# Tuning a helical minibinder against a PadR family regulator

The surface this binder covers on its target, a bacterial PadR family transcriptional regulator, spans helices, loops and strands. The helices offer tyrosine rings and a glutamate, while the strands present a tryptophan beside a cluster of arginines and lysines. All structures and binding effects described here are computed estimates, and it would take experiments to confirm them.

Target sequence: MLNKELVAASSTPLILSILAEGESYGYEIIQRISELSEEEISWSEGMLYPVLHRLEKEELVTSEWRLMDSGRKRKYYRLNKKGVSALQEEKHQWGIVNNTLNRLWKGSYA

Starting binder: NDSELEEEVMRIFPEAREAFLEELRRLEREAPNGLTEEDKREAESFYEDIMSMALDEYEDRNQ

Here is the predicted structure of the unmutated complex.
Amino acid sequence: MLNKELVAASSTPLILSILAEGESYGYEIIQRISELSEEEISWSEGMLYPVLHRLEKEELVTSEWRLMDSGRKRKYYRLNKKGVSALQEEKHQWGIVNNTLNRLWKGSYA
Amino acid sequence: NDSELEEEVMRIFPEAREAFLEELRRLEREAPNGLTEEDKREAESFYEDIMSMALDEYEDRNQ
């Protein structure tokens, strides 16, 4: 399980990356992250929705309610153009950290 | 009725219930003169989002 600081720091790039695969809804995002992380990242509803709310206020994602075949409404989120740009910057920043650590760790194990 | 279903869903999914209650506590802490209409709309939107996700999980369990 990821510690609190890493969960907070990683939530934005993870959500933006999932939405770059296609539009999605909250429960589906939680399931996708759990699946990709082999259950090492397990988000709750209470943790996810403040981040989605912030991303929408920052105009990185947009949302709409859709009527499902069941008659129930479901809120879908999608990445917009500003969100695509933000994702590229997230990839760059995390890439710097990842590449630097990998170089150090390879030297340690060599 | 819808109110009874929503209460049952929130009872079954305590993390969703706690998330909503914590959001209400946060809004109350940040509004010493009472909740504005924007605060009330934000709380309603948050409830609808949380309820939608809880219903998704409920339906998944009952497939």

The 63-residue binder meets the target mainly through its third helix. Each step mutates the parent sequence, meaning the best design so far, and is judged against it.

## Step 1: glutamate 57 to arginine

The binder's Glu57 rests against target Tyr27, close to the like charge of target Glu45. With arginine here, the design is a better predicted binder and becomes the parent sequence.

Arg57 keeps the tyrosine contact and forms a salt bridge with Glu45, while binder Asp60 gains a hydrogen bond to target Gln31. Turning repulsion into attraction probably explains the gain.

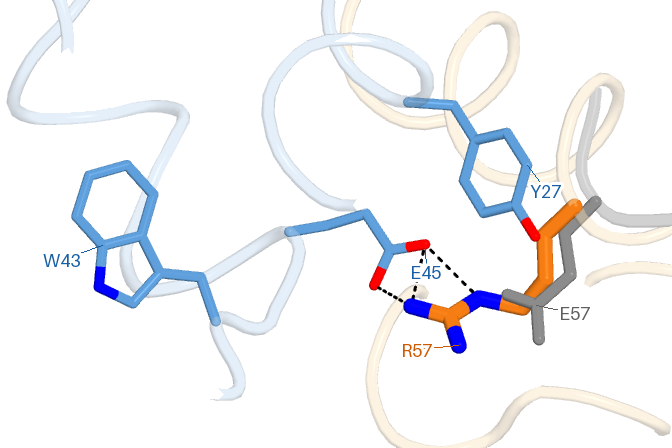
Glutamate 57 to arginine near target Tyr27, Trp43 and Glu45, with the old side chain gray, the new one orange and target residues blue. These views use one predicted model apiece and draw its polar contacts as dashes; the discussion ignores those that don't recur across predictions.

## Step 2: alanine 19 to glutamine

Ala19, on the binder's second helix, only grazes target Glu45 and Gly46. The glutamine version is predicted to bind worse and is dropped.

Gln19 lies against Gly46, but binder Met53 loses touch with target Leu48. The longer side chain may nudge the binder out of its seat.

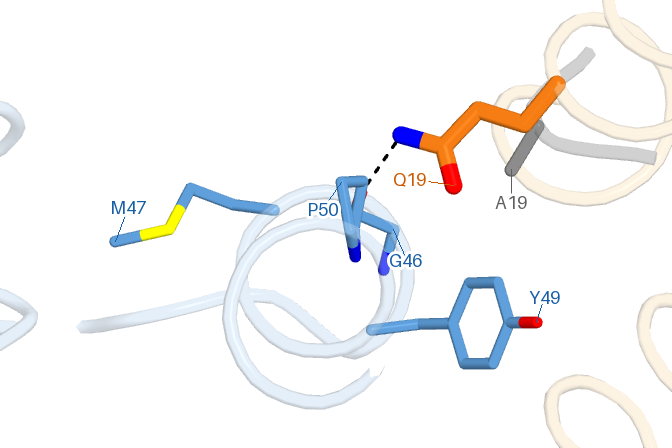
Alanine 19 to glutamine near target Gly46, Met47, Tyr49 and Pro50, with the old binder superimposed on the new pose.

## Step 3: serine 52 to aspartate, methionine 53 to isoleucine

Binder Ser52 touches target Trp65, and Met53 nestles among target Gly26, Glu45, Leu48 and Tyr49. The double mutant is a far better predicted binder, and both mutations are carried forward.

Asp52 contacts the target's Trp65 and Arg74, forms a salt bridge with Arg72 and hydrogen bonds to the Lys75 backbone. Ile53 trades target Tyr49 for Tyr27. Binder Ala16 and Ala54 now reach target Glu45, and Arg57 hydrogen bonds to the target's Trp43 backbone. An acid suits the basic strands, and a compact branched side chain may let the helix settle closer, but the credit cannot be divided.

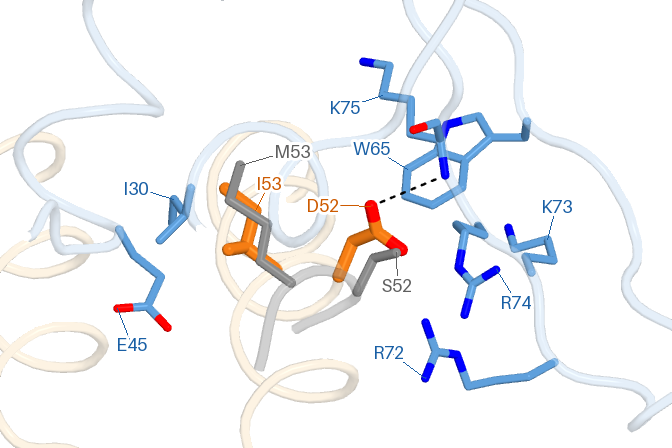
Serine 52 to aspartate and methionine 53 to isoleucine, with target Ile30, Glu45, Trp65 and Arg72 through Lys75.

## Step 4: alanine 19 to phenylalanine, aspartate 52 to phenylalanine

Binder Ala19 skims target Glu45 and Gly46, while Asp52 engages the basic strands. Placing phenylalanine at both is predicted to be severely damaging, so the parent sequence stays.

The model finds no reliable binding arrangement. Crowding at 19 would agree with step 2, and a ring at 52 cannot form a salt bridge, but either could be responsible.

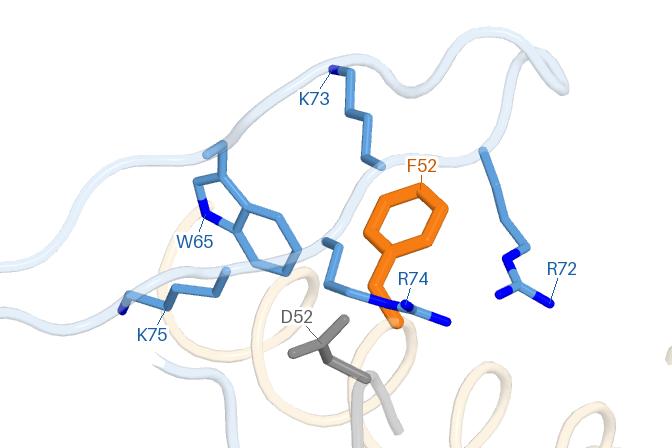
Aspartate 52 to phenylalanine beside target Trp65 and Arg72 through Lys75.

## Step 5: leucine 55 to tryptophan

The binder's Leu55 leans on target Arg72. Tryptophan makes the design much inferior by the score and is not kept.

Trp55 still touches Arg72, yet binder Ala16 and Ala54 both lose target Glu45. The bulky ring may shift the binder, loosening another part of the interface.

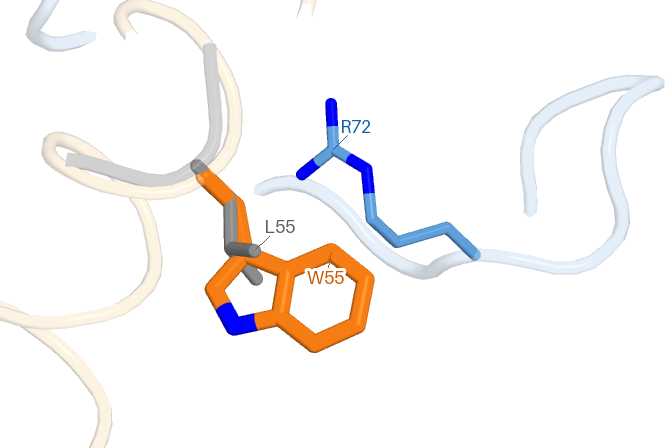
Leucine 55 to tryptophan next to target Arg72.

## Step 6: phenylalanine 46 to leucine, aspartate 49 to glutamate

Binder Phe46 and Asp49 both contact target Tyr49, and Asp49 also forms a salt bridge with target Lys75. This pair of mutations is predicted to bind much worse and is discarded.

Both new residues keep those contacts, and Glu49 extends to target Trp65 and Tyr77, hydrogen bonding to the latter. Binder Asp52 rearranges, gaining bonds to target Arg72 and Arg74 but losing Trp65 and the Lys75 backbone, and Ala54 leaves target Glu45. The longer acid may displace its neighbor, though the leucine could also contribute.

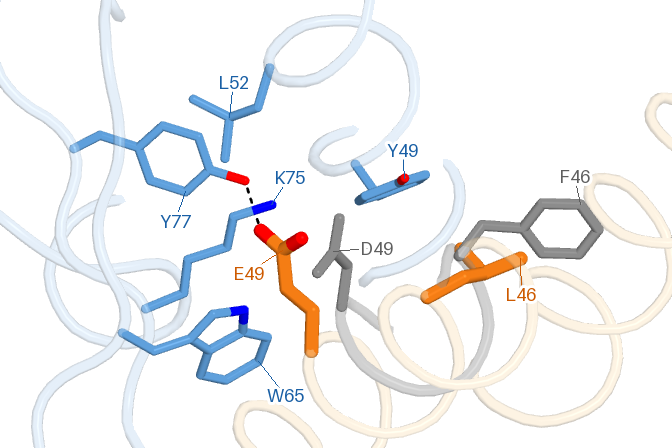
Phenylalanine 46 to leucine and aspartate 49 to glutamate, with target Tyr49, Leu52, Trp65, Lys75 and Tyr77.

## Step 7: isoleucine 50 to leucine

Ile50 of the binder sits against target Tyr49. Its isomer leucine gives a much poorer predicted binder, and isoleucine stays.

Leu50 touches target Glu45 instead, and binder Glu23 also loses Tyr49. Since the two side chains are equally large and similarly greasy, branching shape seems to matter here.

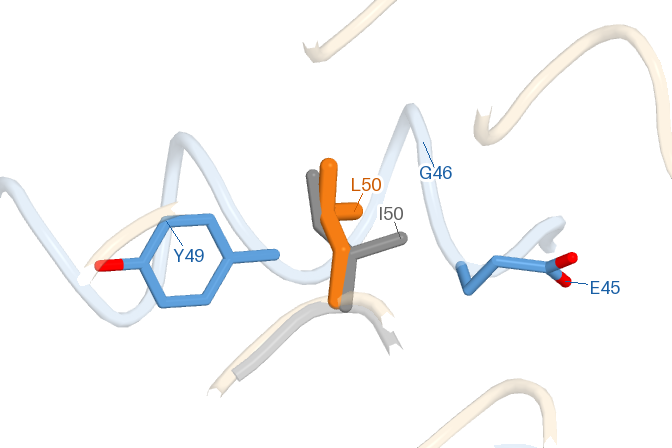
Isoleucine 50 to leucine near target Glu45, Gly46 and Tyr49.

## Step 8: aspartate 52 to serine, arginine 57 to lysine

Binder Asp52 bonds to target Arg72 and Lys75, while Arg57 meets target Tyr27, Trp43 and Glu45. The combination is inferior by the score and is set aside.

Ser52 retains only Trp65. Lys57 keeps Tyr27 and the Glu45 salt bridge but misses the Trp43 backbone, and binder Ala54 loses Glu45. Thinner polar bonding is a plausible cause, though neither mutation is isolated.

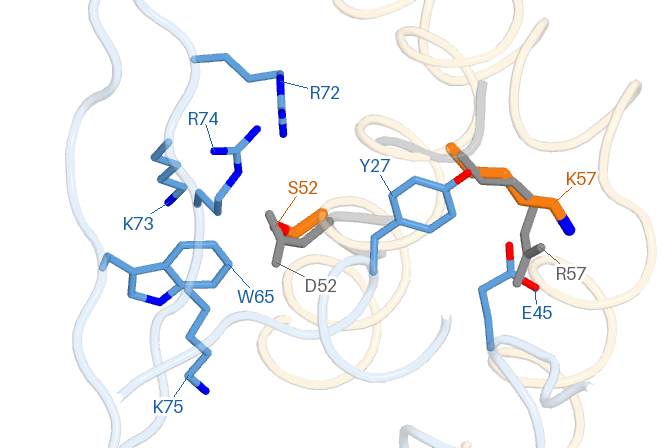
Aspartate 52 to serine and arginine 57 to lysine, with target Tyr27, Glu45, Trp65 and Arg72 through Lys75.

## Step 9: aspartate 52 to arginine, arginine 57 to glutamate

Binder Asp52 pairs with target Arg72, and Arg57 with target Glu45. Reversing both charges is predicted to be highly damaging, and the parent sequence stands.

No dependable complex emerges. Each new residue would face its own charge on the target, making repulsion the likely reason.

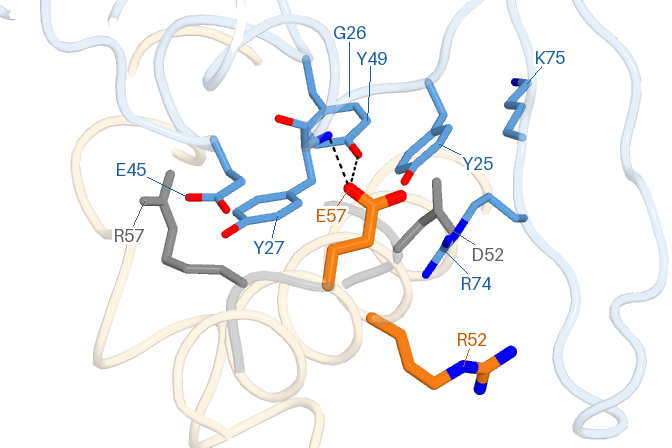
Aspartate 52 to arginine and arginine 57 to glutamate, with target residues including Tyr27, Glu45, Arg74 and Lys75.

## Step 10: isoleucine 53 to leucine, aspartate 56 to glutamate

Binder Ile53 fits among target Gly26, Tyr27, Glu45 and Leu48. Asp56 touches target Tyr25 and Tyr27 and forms salt bridges with Arg72 and Arg74. The mutant is predicted to bind far worse and is rejected.

Its placement on the target is uncertain. Both mutations preserve chemistry, which suggests that shape or reach is critical at one position or both.

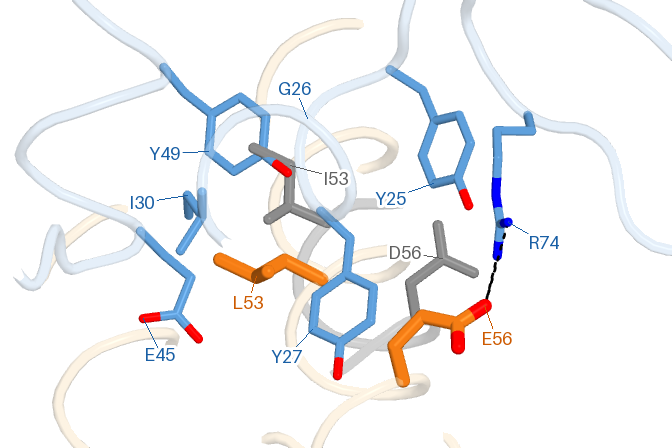
Isoleucine 53 to leucine and aspartate 56 to glutamate, with target residues including Tyr25, Gly26, Tyr27, Glu45 and Arg74.

## Step 11: glutamate 22 to serine, phenylalanine 46 to alanine

Binder Glu22 has no lasting contact with the target, and Phe46 touches target Tyr49. Together the mutations are predicted to be advantageous, giving a new parent sequence.

Ser22 likewise stays clear, and Ala46 still reaches Tyr49, so a ring appears unnecessary there. The contacts explain neither the gain nor which mutation supplies it.

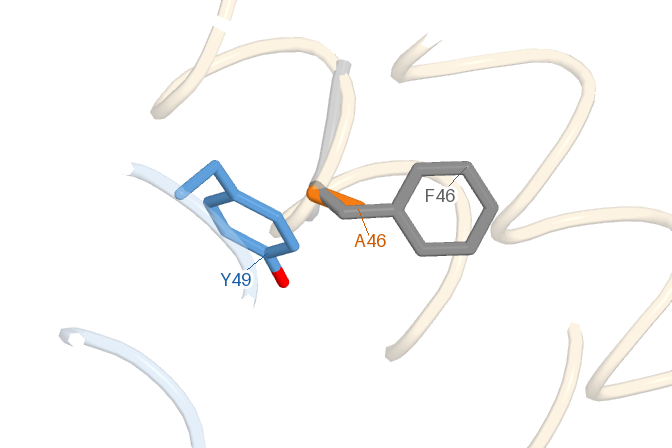
Phenylalanine 46 to alanine beside target Tyr49.

## Step 12: aspartate 49 to alanine

Binder Asp49 contacts target Tyr49 and pairs its charge with target Lys75. Alanine is predicted to be tolerated, with no clear gain, so it is not adopted.

Ala49 keeps only the tyrosine. Binder Glu42 picks up target His53, while Ile53 loses target Leu48 and Arg57 its bond to target Trp43. The salt bridge may be worth little, as is common when water competes for the charges.

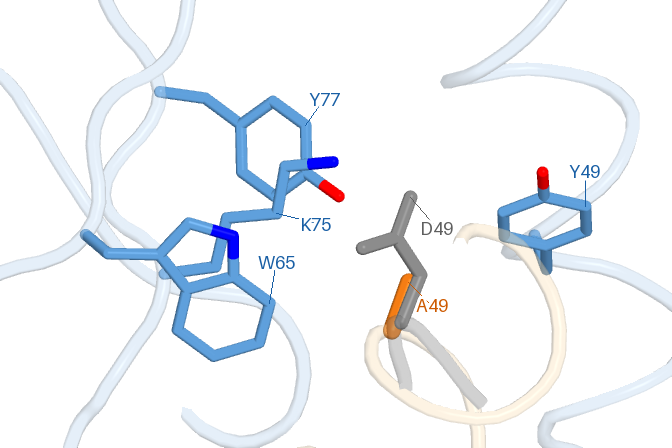
Aspartate 49 to alanine among target Tyr49, Trp65, Lys75 and Tyr77.

## Step 13: arginine 17 to glutamine, aspartate 49 to alanine

Binder Arg17 makes no consistent target contact, while Asp49 meets target Tyr49 and Lys75. The mutant is predicted to bind about as well as the parent sequence, which is retained.

Gln17 stays off the target, and Ala49 again gives up Lys75. Comparison with step 12 suggests that the glutamine changes little.

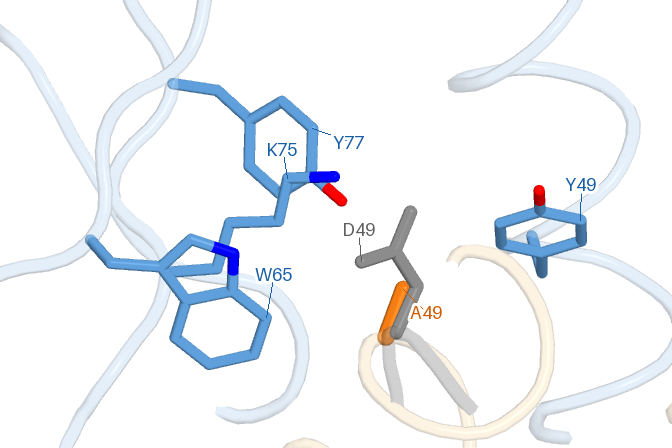
Aspartate 49 to alanine, shown with target Tyr49, Trp65, Lys75 and Tyr77.

## Step 14: serine 3 to alanine

Ser3, in the binder's first helix, does not engage the target. The alanine version is about level by the score and is not kept.

Ala3 makes no steady contact either, probably leaving it little influence.

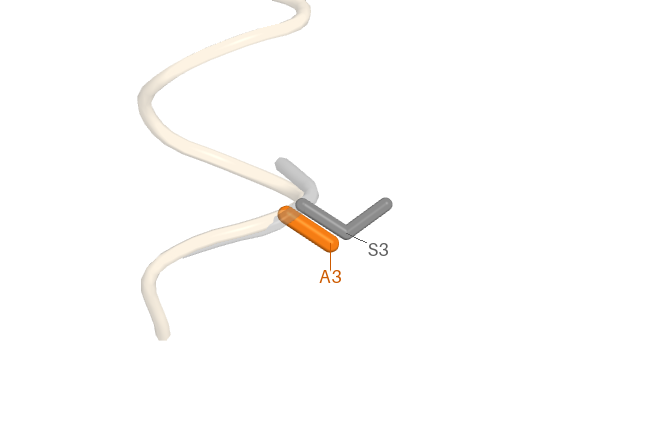
Serine 3 to alanine, with no target residue near enough to draw.

## Step 15: arginine 17 to glutamine, glutamate 44 to glutamine

Neither Arg17 nor Glu44 of the binder holds a stable target contact. The double mutant is a far poorer predicted binder and is dropped.

The glutamines also stay off the target, but the interface shifts. Binder Arg11 and Ile12 reach target Glu45, and Glu15 moves from target Ser44 to the Gly46 backbone. Binder Ala16 loses target Glu45, and Glu48 loses target Trp65. Step 13 directs suspicion toward position 44 or the combination, perhaps acting through the binder's own fold.

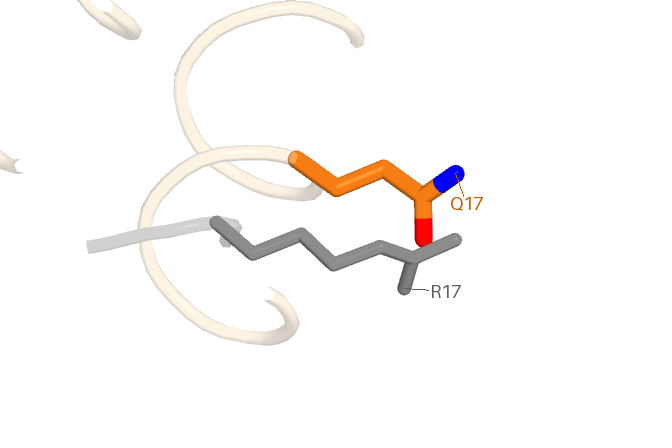
Arginine 17 to glutamine, with the old binder overlaid on the new pose and no target residue within drawing range.

## Step 16: threonine 36 to serine

Thr36 lies in a binder loop with no regular target contact. Predicted binding is essentially unchanged with serine, and the parent sequence remains.

Ser36 is also uninvolved. Binder Arg57 loses its hydrogen bond to target Trp43, suggesting that this bond is dispensable.

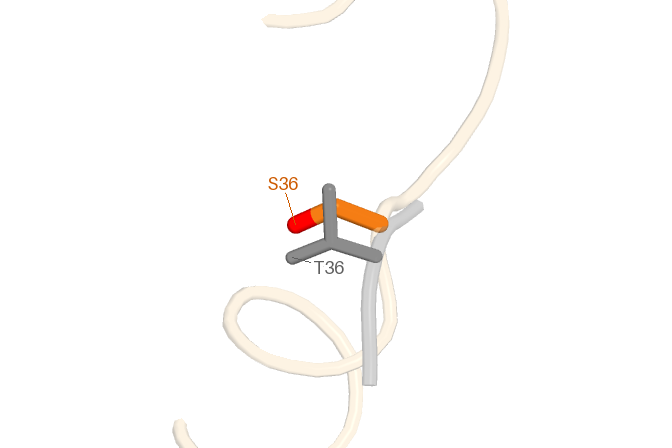
Threonine 36 to serine, with no target residue close enough to show.

## Step 17: threonine 36 to serine, aspartate 49 to alanine

Binder Thr36 is off the interface, and Asp49 touches target Tyr49 and Lys75. The pair is predicted to be tolerated without benefit and is not carried forward.

Ala49 holds on to Tyr49 alone, and binder Ile53 loses target Leu48. The two individually neutral mutations appear to stay neutral together.

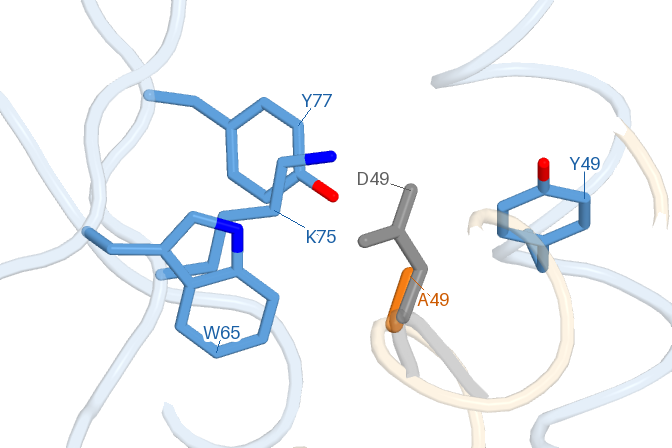
Aspartate 49 to alanine near target Tyr49, Trp65, Lys75 and Tyr77.

## Step 18: glutamate 48 to lysine, aspartate 52 to serine

Binder Glu48 and Asp52 both touch target Trp65, and Asp52 also engages target Arg72, Arg74 and Lys75. The result is a comparable predicted binder, so the parent sequence is unchanged.

Lys48 and Ser52 contact only Trp65, while binder Ile53 and Arg57 lose target Leu48 and Trp43, respectively. The contacts do not explain why this costs so little. Unless the lysine compensates, Asp52 matters less than its many bonds imply.

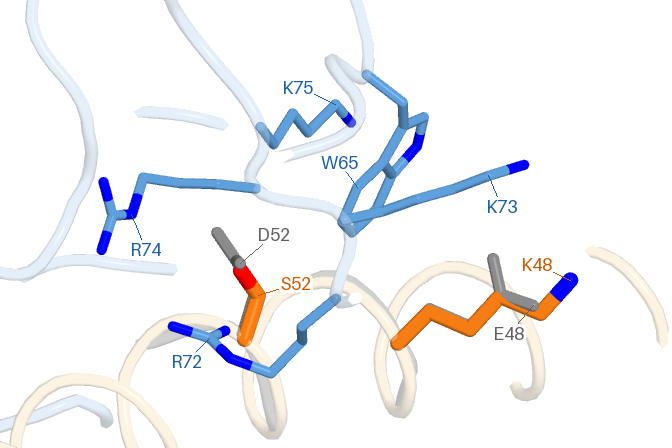
Glutamate 48 to lysine and aspartate 52 to serine, with target Trp65 and Arg72 through Lys75.

## Step 19: isoleucine 50 to serine, isoleucine 53 to valine

Binder Ile50 covers target Tyr49, and Ile53 contacts target Gly26, Tyr27, Glu45 and Leu48. Shrinking both is predicted to be severely damaging, and the isoleucines stay.

The model cannot place this binder with confidence. Lost hydrophobic packing is the likely cause, though each position's share is unknown.

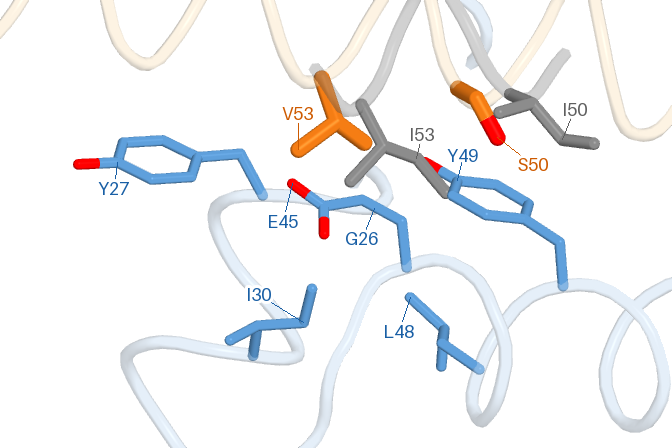
Isoleucine 50 to serine and isoleucine 53 to valine, with target Gly26, Tyr27, Ile30, Glu45, Leu48 and Tyr49.

## What this target wants

The best design comes from step 11 and carries Ser22, Ala46, Asp52, Ile53 and Arg57. It is predicted to bind far better than the starting binder, with a confidently modelled interface.

Final binder: NDSELEEEVMRIFPEAREAFLSELRRLEREAPNGLTEEDKREAESAYEDIMDIALDRYEDRNQ

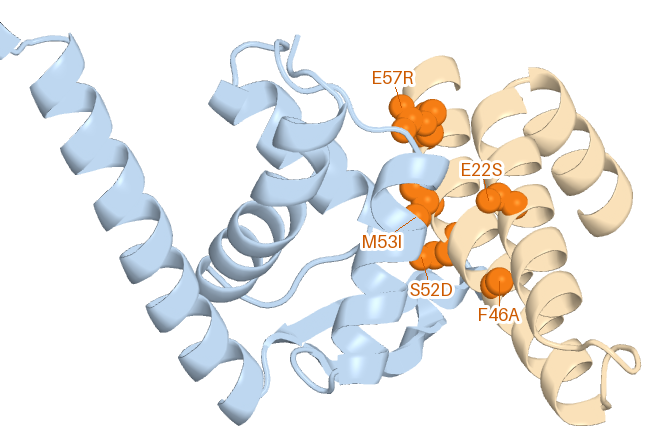
The final complex, with the target pale blue, the binder pale orange and side chains that differ from the start as orange spheres.

The predictions favor a hydrophobic center on the binder's third helix, with Ile50 against target Tyr49 and Ile53 beside target Gly26, Tyr27 and Leu48. Around it they favor complementary charges: Arg57 facing target Glu45, and Asp56 and Asp52 facing the target's Arg72 and Arg74. The gain from Arg57 is isolated, whereas Ile53 and Asp56 are tested only alongside other mutations, and Asp52 can give way to serine when paired with Lys48. Alanine suffices at binder positions 46 and 49.

The predictions argue against bulk at binder position 19, tryptophan at 55, leucine at 50, shrinking both central isoleucines, and reversing the charges at 52 and 57 together. They also favor leaving binder Arg17 and Glu44 unmutated as a pair, even though neither steadily touches the target.